The site on zinc D-Ala-D-Ala carboxypeptidase posed a problem of mixed chemistry: a helical surface rich in nonpolar side chains, bordered by histidines, polar groups and exposed backbone. A binder had to cover the first without stranding the second from water. The candidate was a 94-residue minibinder that presented its second and third helices to this surface.

Target sequence: MNTAHFKEKEFACKCCGETKPNSELMAVLQLVRLHFNKPVVITSSYRCQKHNKAVGGASKSKHLEGIAADIQVKDIEPMEVYHLLDSIFPNHYGIGSYKTFTHIDVRPTKARW

Starting binder sequence: VERLRRIAERKLRLLKALLSYLKDRDEKETKKTIVEDMEDLLELIEKLGNFRVWVAFLSVAITKIFKAFTKEDKEKLEKKYGITEEEIKRILKE

Structure prediction before any mutation:
Amino acid sequence: MNTAHFKEKEFACKCCGETKPNSELMAVLQLVRLHFNKPVVITSSYRCQKHNKAVGGASKSKHLEGIAADIQVKDIEPMEVYHLLDSIFPNHYGIGSYKTFTHIDVRPTKARW
Amino acid sequence: VERLRRIAERKLRLLKALLSYLKDRDEKETKKTIVEDMEDLLELIEKLGNFRVWVAFLSVAITKIFKAFTKEDKEKLEKKYGITEEEIKRILKE
């Protein structure tokens, strides 16, 4: 599954190259791209068990489920990306702001950090 | 549940009408890029089974297109398609 701005391989695990494509996650990232009209870089998305342990990820990380992405938007601060996602989806998804990236996952509940 | 479906369907019909207008206006490359982005979004949305998520995505898409419209765009949309700015705002409030 690919779009004009996102290819399936961009969501692949950095260690093994496997993917778990998720159309809802891709739709959310397409909205981010549409809003800012700036390149969106996926710094981490799907993580296999081996890779998740290697980077110190939680045992129930949403990256293991293939529904999460850590993203950077060119020339846009991670907190601004956080606020956009929170404003669009005030009662859905996991959204977190870090110094260098924003985390988004399409979990069925609401979580913020 | 049935209310969310109707809301989503109204927003979908509006978005499709706006995209049809943009395709007819097909003179500017920037507008073509917006249409492609929106069509990609529609393709992804069709695979979702959650109308609440549909409503959110459609509202963002309609807002993005409408904010890019000039006065000429709004006038042509009303004259040729019968869609007023007031109708768009009303649908977005749902």

Structures and binding changes alike came from computation, not laboratory measurement. Each step made substitutions in the binder and was compared with the working design, the best up to that point.

## Step 1: F57->R

Once F57->R was in the sequence, predicted affinity was lower, and the substitution was dropped. In helix 3, F57 had rested against target A27, V28, L31 and F89. The arginine variant could not be placed reliably, plausibly because this nonpolar patch offered nothing to compensate a buried charge.

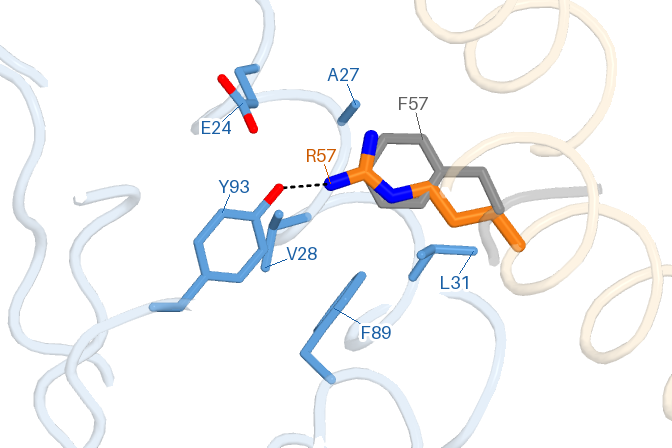
F57->R is shown near target A27, V28, L31 and F89, with the old side chain gray, the new one orange and target residues blue. Throughout, dashed lines are the polar contacts of just the one model drawn; only those that persist from model to model count as bonds in the text.

## Step 2: D37->S and V60->M

The reading on D37->S with V60->M was a probable loss in predicted affinity, and neither was kept. D37, in helix 2, had hydrogen-bonded to target H5, while V60, in helix 3, had met target L31 and I88. No dependable pose emerged. Serine may have been too short or methionine too long; the pairing left this open.

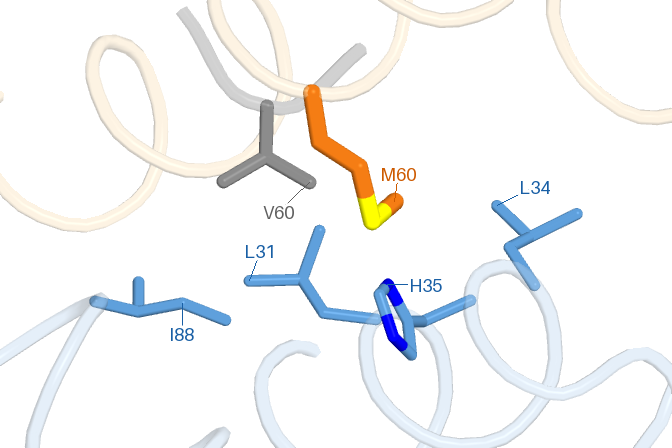
V60->M is shown near target L31, L34, H35 and I88.

## Step 3: F57->M

F57->M appeared to boost modelled binding and entered the working design. Methionine retained the ring's contacts with target A27, V28, L31 and F89, and binder L41 gained one with target L34. Nonpolar like phenylalanine but more flexible, it may have let the helices settle more comfortably.

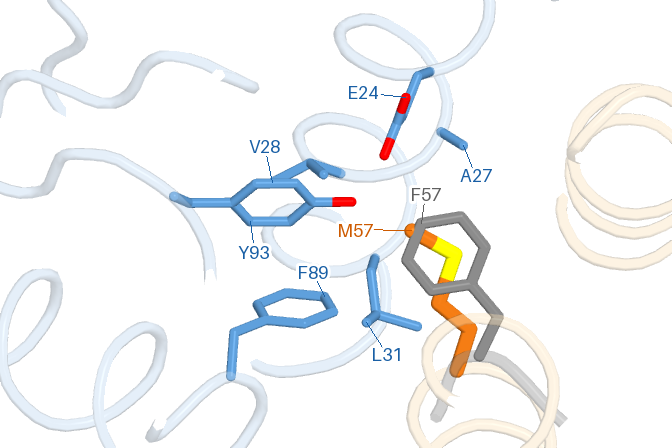
F57->M is shown near target A27, V28, L31 and F89.

## Step 4: V1->N

With V1->N included, the binder was predicted to outbind the working design, and the substitution was carried forward. Neither residue at the binder's N-terminus made a lasting contact with the target, so the interface did not explain the gain.

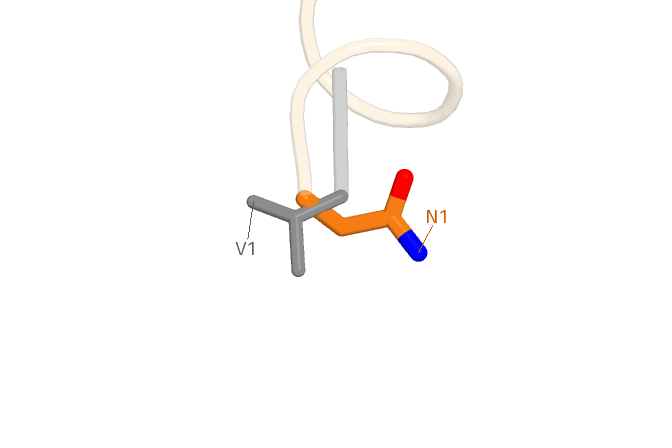
V1->N is shown with no target residue close enough to be drawn.

## Step 5: L44->M

Swapping in L44->M left a weaker predicted binder, so leucine stayed. From helix 2, L44 had covered target M1, S23, M26 and A27; methionine gave up S23 and reached T3 and Q30.

Binder L48 gained target A27, but L41 lost it, M38 lost target L34, and the backbone hydrogen bond between D37 and target Q30 disappeared. The longer chain seemingly shifted the seating of the helix.

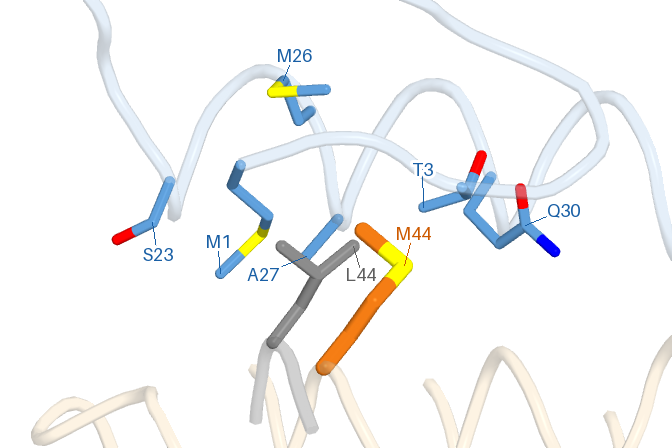
L44->M is shown near target M1, T3, S23, M26, A27 and Q30.

## Step 6: D37->E and D40->V

Once D37->E and D40->V were present, computed affinity was far lower, and both were discarded. D37 had hydrogen-bonded to target H5 and Q30. One helical turn away, D40 had lain against target T3 and bonded to the backbone of A4, which a valine side chain cannot do. The complex became uncertain, and this step alone could not apportion the loss.

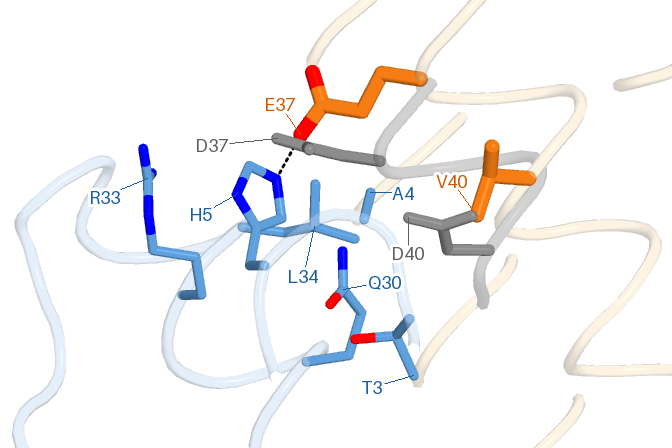
D37->E and D40->V are shown near target T3, A4, H5, Q30, R33 and L34.

## Step 7: K64->V

The verdict on K64->V was a probable gain in predicted affinity, and it joined the working design. In helix 3, lysine had hydrogen-bonded to the backbone of target L34. Valine made nonpolar contact with that leucine instead, while binder L41 gained target L31. A compact hydrophobic contact was apparently worth more than a bond that required desolvating and immobilizing a lysine.

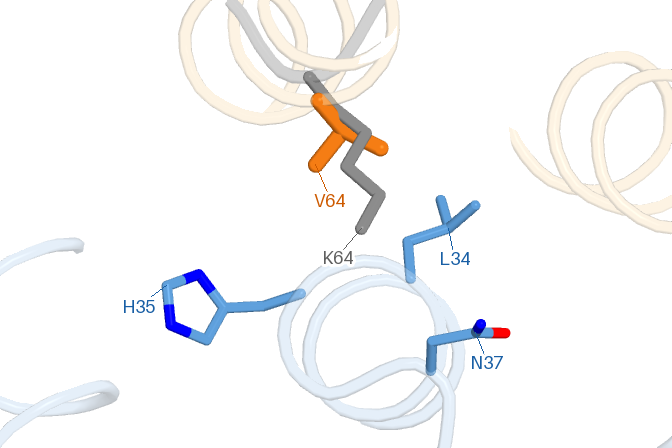
K64->V is shown near target L34, H35 and N37.

## Step 8: E75->K

E75->K appeared neutral for modelled binding and was not adopted. Neither side chain engaged the target from this position in helix 4, which probably explained why even a charge reversal passed unnoticed.

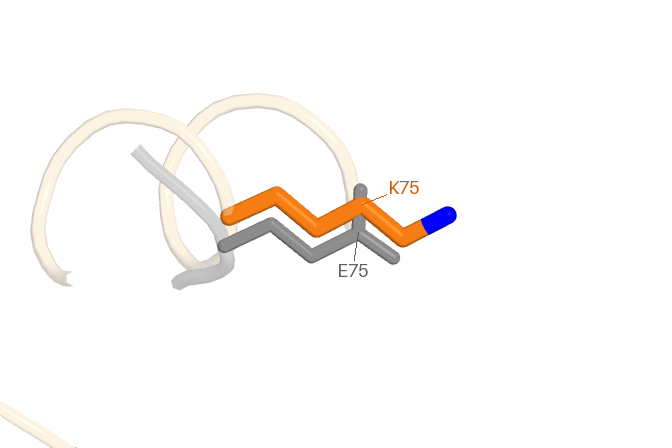
E75->K is shown with no target residue close enough to be drawn.

## Step 9: K47->T

With K47->T included, predicted binding tracked the working design closely, and lysine was retained. K47, in helix 2, had only grazed target M1 and S23. Threonine formed a hydrogen bond to S23, but binder L44 lost target M1. The effects may have cancelled, or the new bond may merely have replaced one to water.

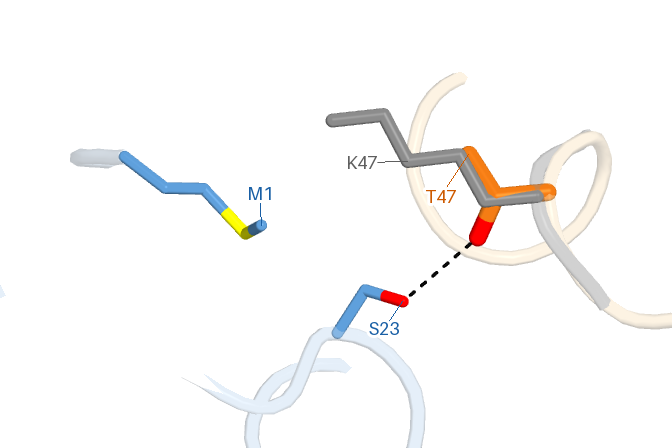
K47->T is shown near target M1 and S23.

## Step 10: A56->Y

Swapping in A56->Y produced a much weaker predicted binder, and alanine stayed. Its methyl group, in helix 3, had sat against target F89, whereas tyrosine met target H92 instead. Binder M57 lost target V28, and L48 gained target S23. The ring was probably too large for the space and displaced its neighbors.

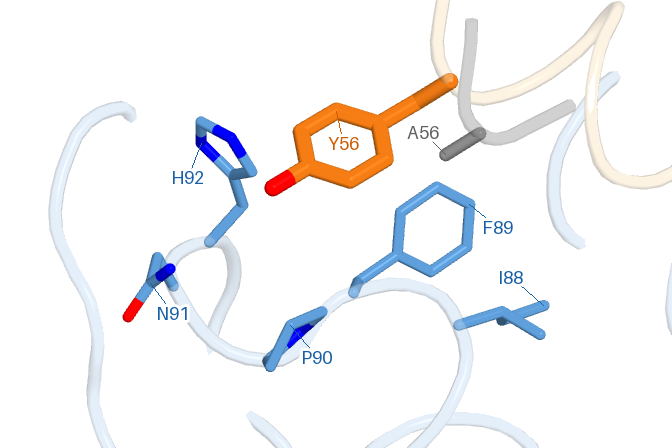
A56->Y is shown near target I88, F89 and H92.

## Step 11: D37->E

Once D37->E was introduced alone, predicted affinity was essentially unchanged, so aspartate remained. Glutamate kept the backbone bond with target Q30 and the contact with L34, but traded the hydrogen bond to H5 for a salt bridge with target R33. The exchange seemed even. This pointed to D40->V, alone or in combination, as the likely liability in step 6.

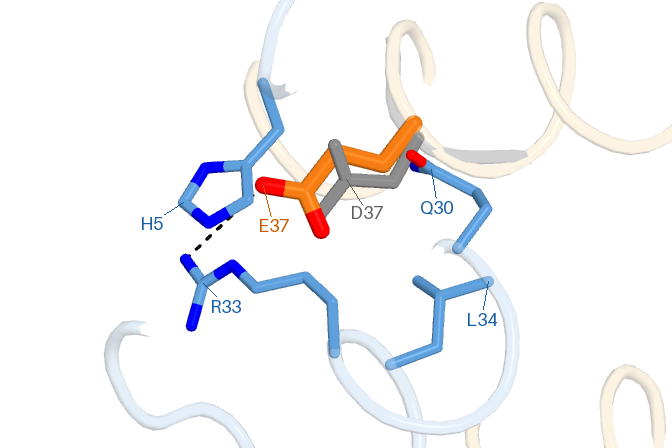
D37->E is shown near target H5, Q30, R33 and L34.

## Step 12: N50->S

The reading on N50->S was probably no real difference in predicted affinity, and it was set aside. From the loop before helix 3, asparagine had just brushed target H92, while serine held no persistent contact. So marginal an interaction presumably contributed little.

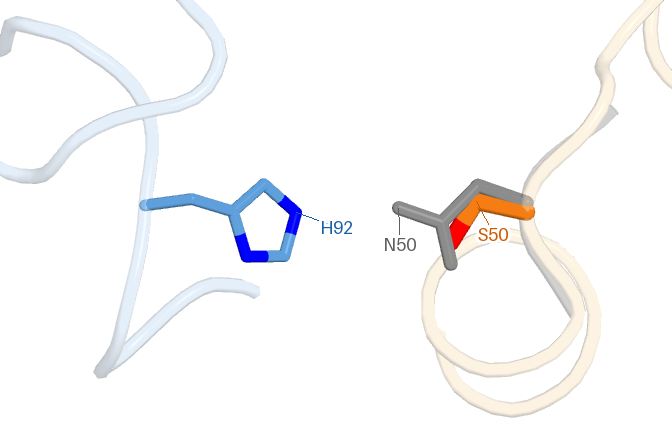
N50->S is shown near target H92.

## Step 13: K47->V

K47->V appeared to compromise modelled binding and was rejected. Lysine's faint contacts with target M1 and S23 shrank to a faint one with S23, hardly a full explanation. Since threonine, similar in shape to valine, had been tolerated, this edge position may have preferred a polar group.

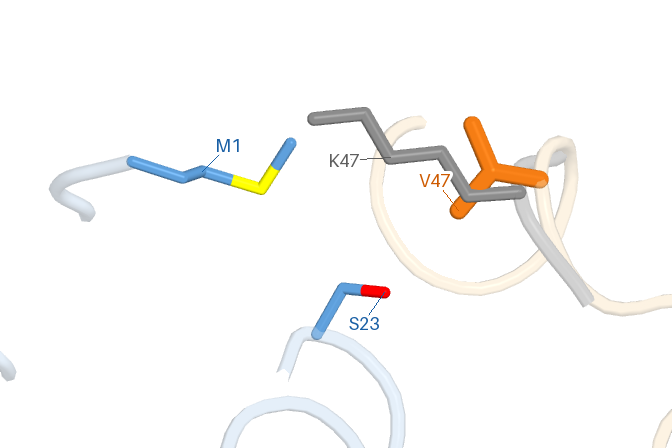
K47->V is shown near target M1 and S23.

## Step 14: D37->N and L44->V

With D37->N and L44->V included, the binder was predicted to fall far behind the working design, and neither was retained. Asparagine removed the charge beside target H5, and valine shortened the side chain that had spanned target M1, S23, M26 and A27. No trustworthy arrangement was found, and either change to helix 2 could have been responsible.

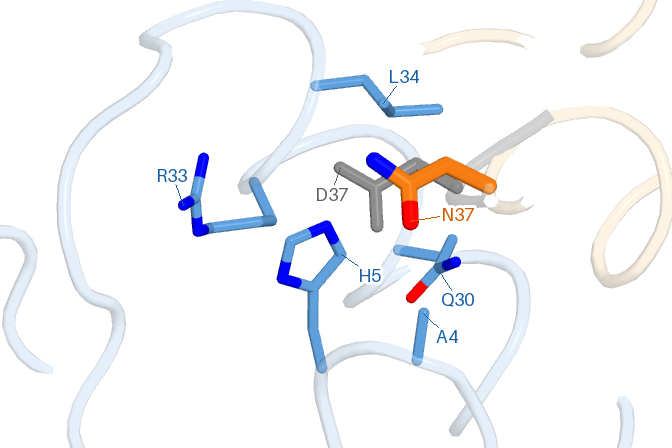
D37->N is shown near target H5, Q30, R33 and L34.

## Step 15: A17->T and L44->E

Swapping in A17->T and L44->E left a far weaker predicted binder, and both were dropped. A17, in helix 1, had no regular target contact, whereas glutamate brought charge to leucine's largely nonpolar seat by target M26 and A27. That made L44->E the likelier cause, although it was not isolated and the binder's position was unresolved.

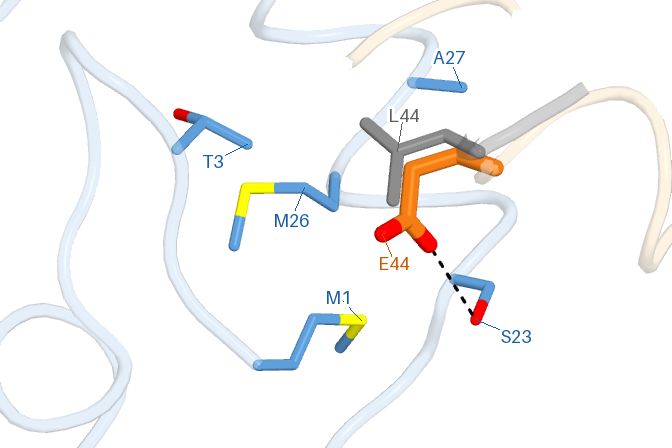
L44->E is shown near target M1, S23, M26 and A27.

## Step 16: V53->L and I65->V

Once V53->L and I65->V were in the sequence, predicted affinity was higher, and both were kept. In helix 3, V53 had only skimmed target E24, F89, H92 and Y93; leucine lay firmly against the three rings, though binder M57 lost target V28. Position 65 stayed clear of the target with either residue. Leucine's added reach was the plausible explanation, but the two substitutions were never separated.

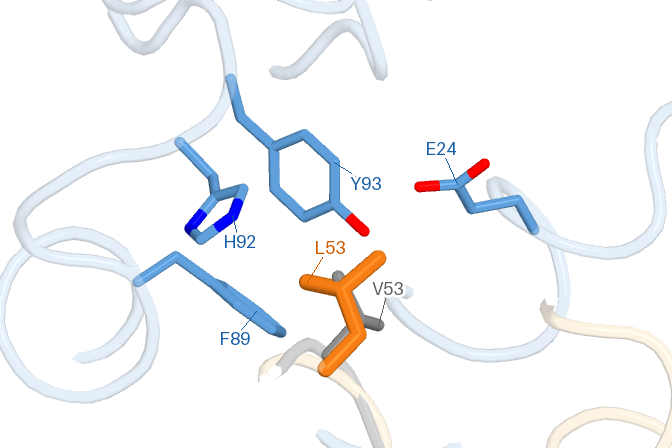
V53->L is shown near target E24, F89, H92 and Y93.

## The resulting design

The best design overall carried V1->N, V53->L, F57->M, K64->V and I65->V. It had a confidently modelled interface and was predicted to bind far better than the starting design.

Final binder sequence: NERLRRIAERKLRLLKALLSYLKDRDEKETKKTIVEDMEDLLELIEKLGNFRLWVAMLSVAITVVFKAFTKEDKEKLEKKYGITEEEIKRILKE

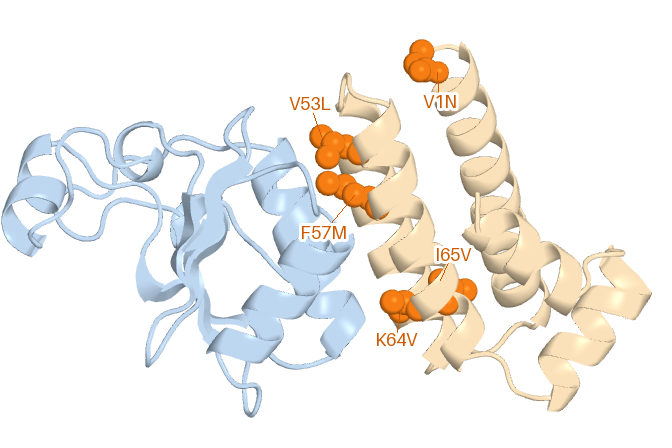
The final complex is shown with the target pale blue, the binder pale orange and side chains differing from the start as orange spheres.

## What the target asked of a binder

The predictions favored a nonpolar core with carefully sized side chains. In binder helix 3, this meant flexible methionine at 57 against target A27, L31 and F89, small alanine at 56, and valine at 64 against target L34. V60 met target L31 and I88, and L53 met the aromatic cluster, though neither was varied alone. In helix 2, L44 over target M26 and A27 was preferred to methionine, with M38 and L41 extending the nonpolar surface.

At the border, the predictions favored aspartate or glutamate at binder position 37, probably aspartate at 40 for the backbone of target A4, and lysine or threonine at 47. They disfavored arginine at 57, a bulky ring at 56, valine at 47 and, less certainly, shortening or charging position 44. New polar contacts at the edge brought no predicted gain by themselves.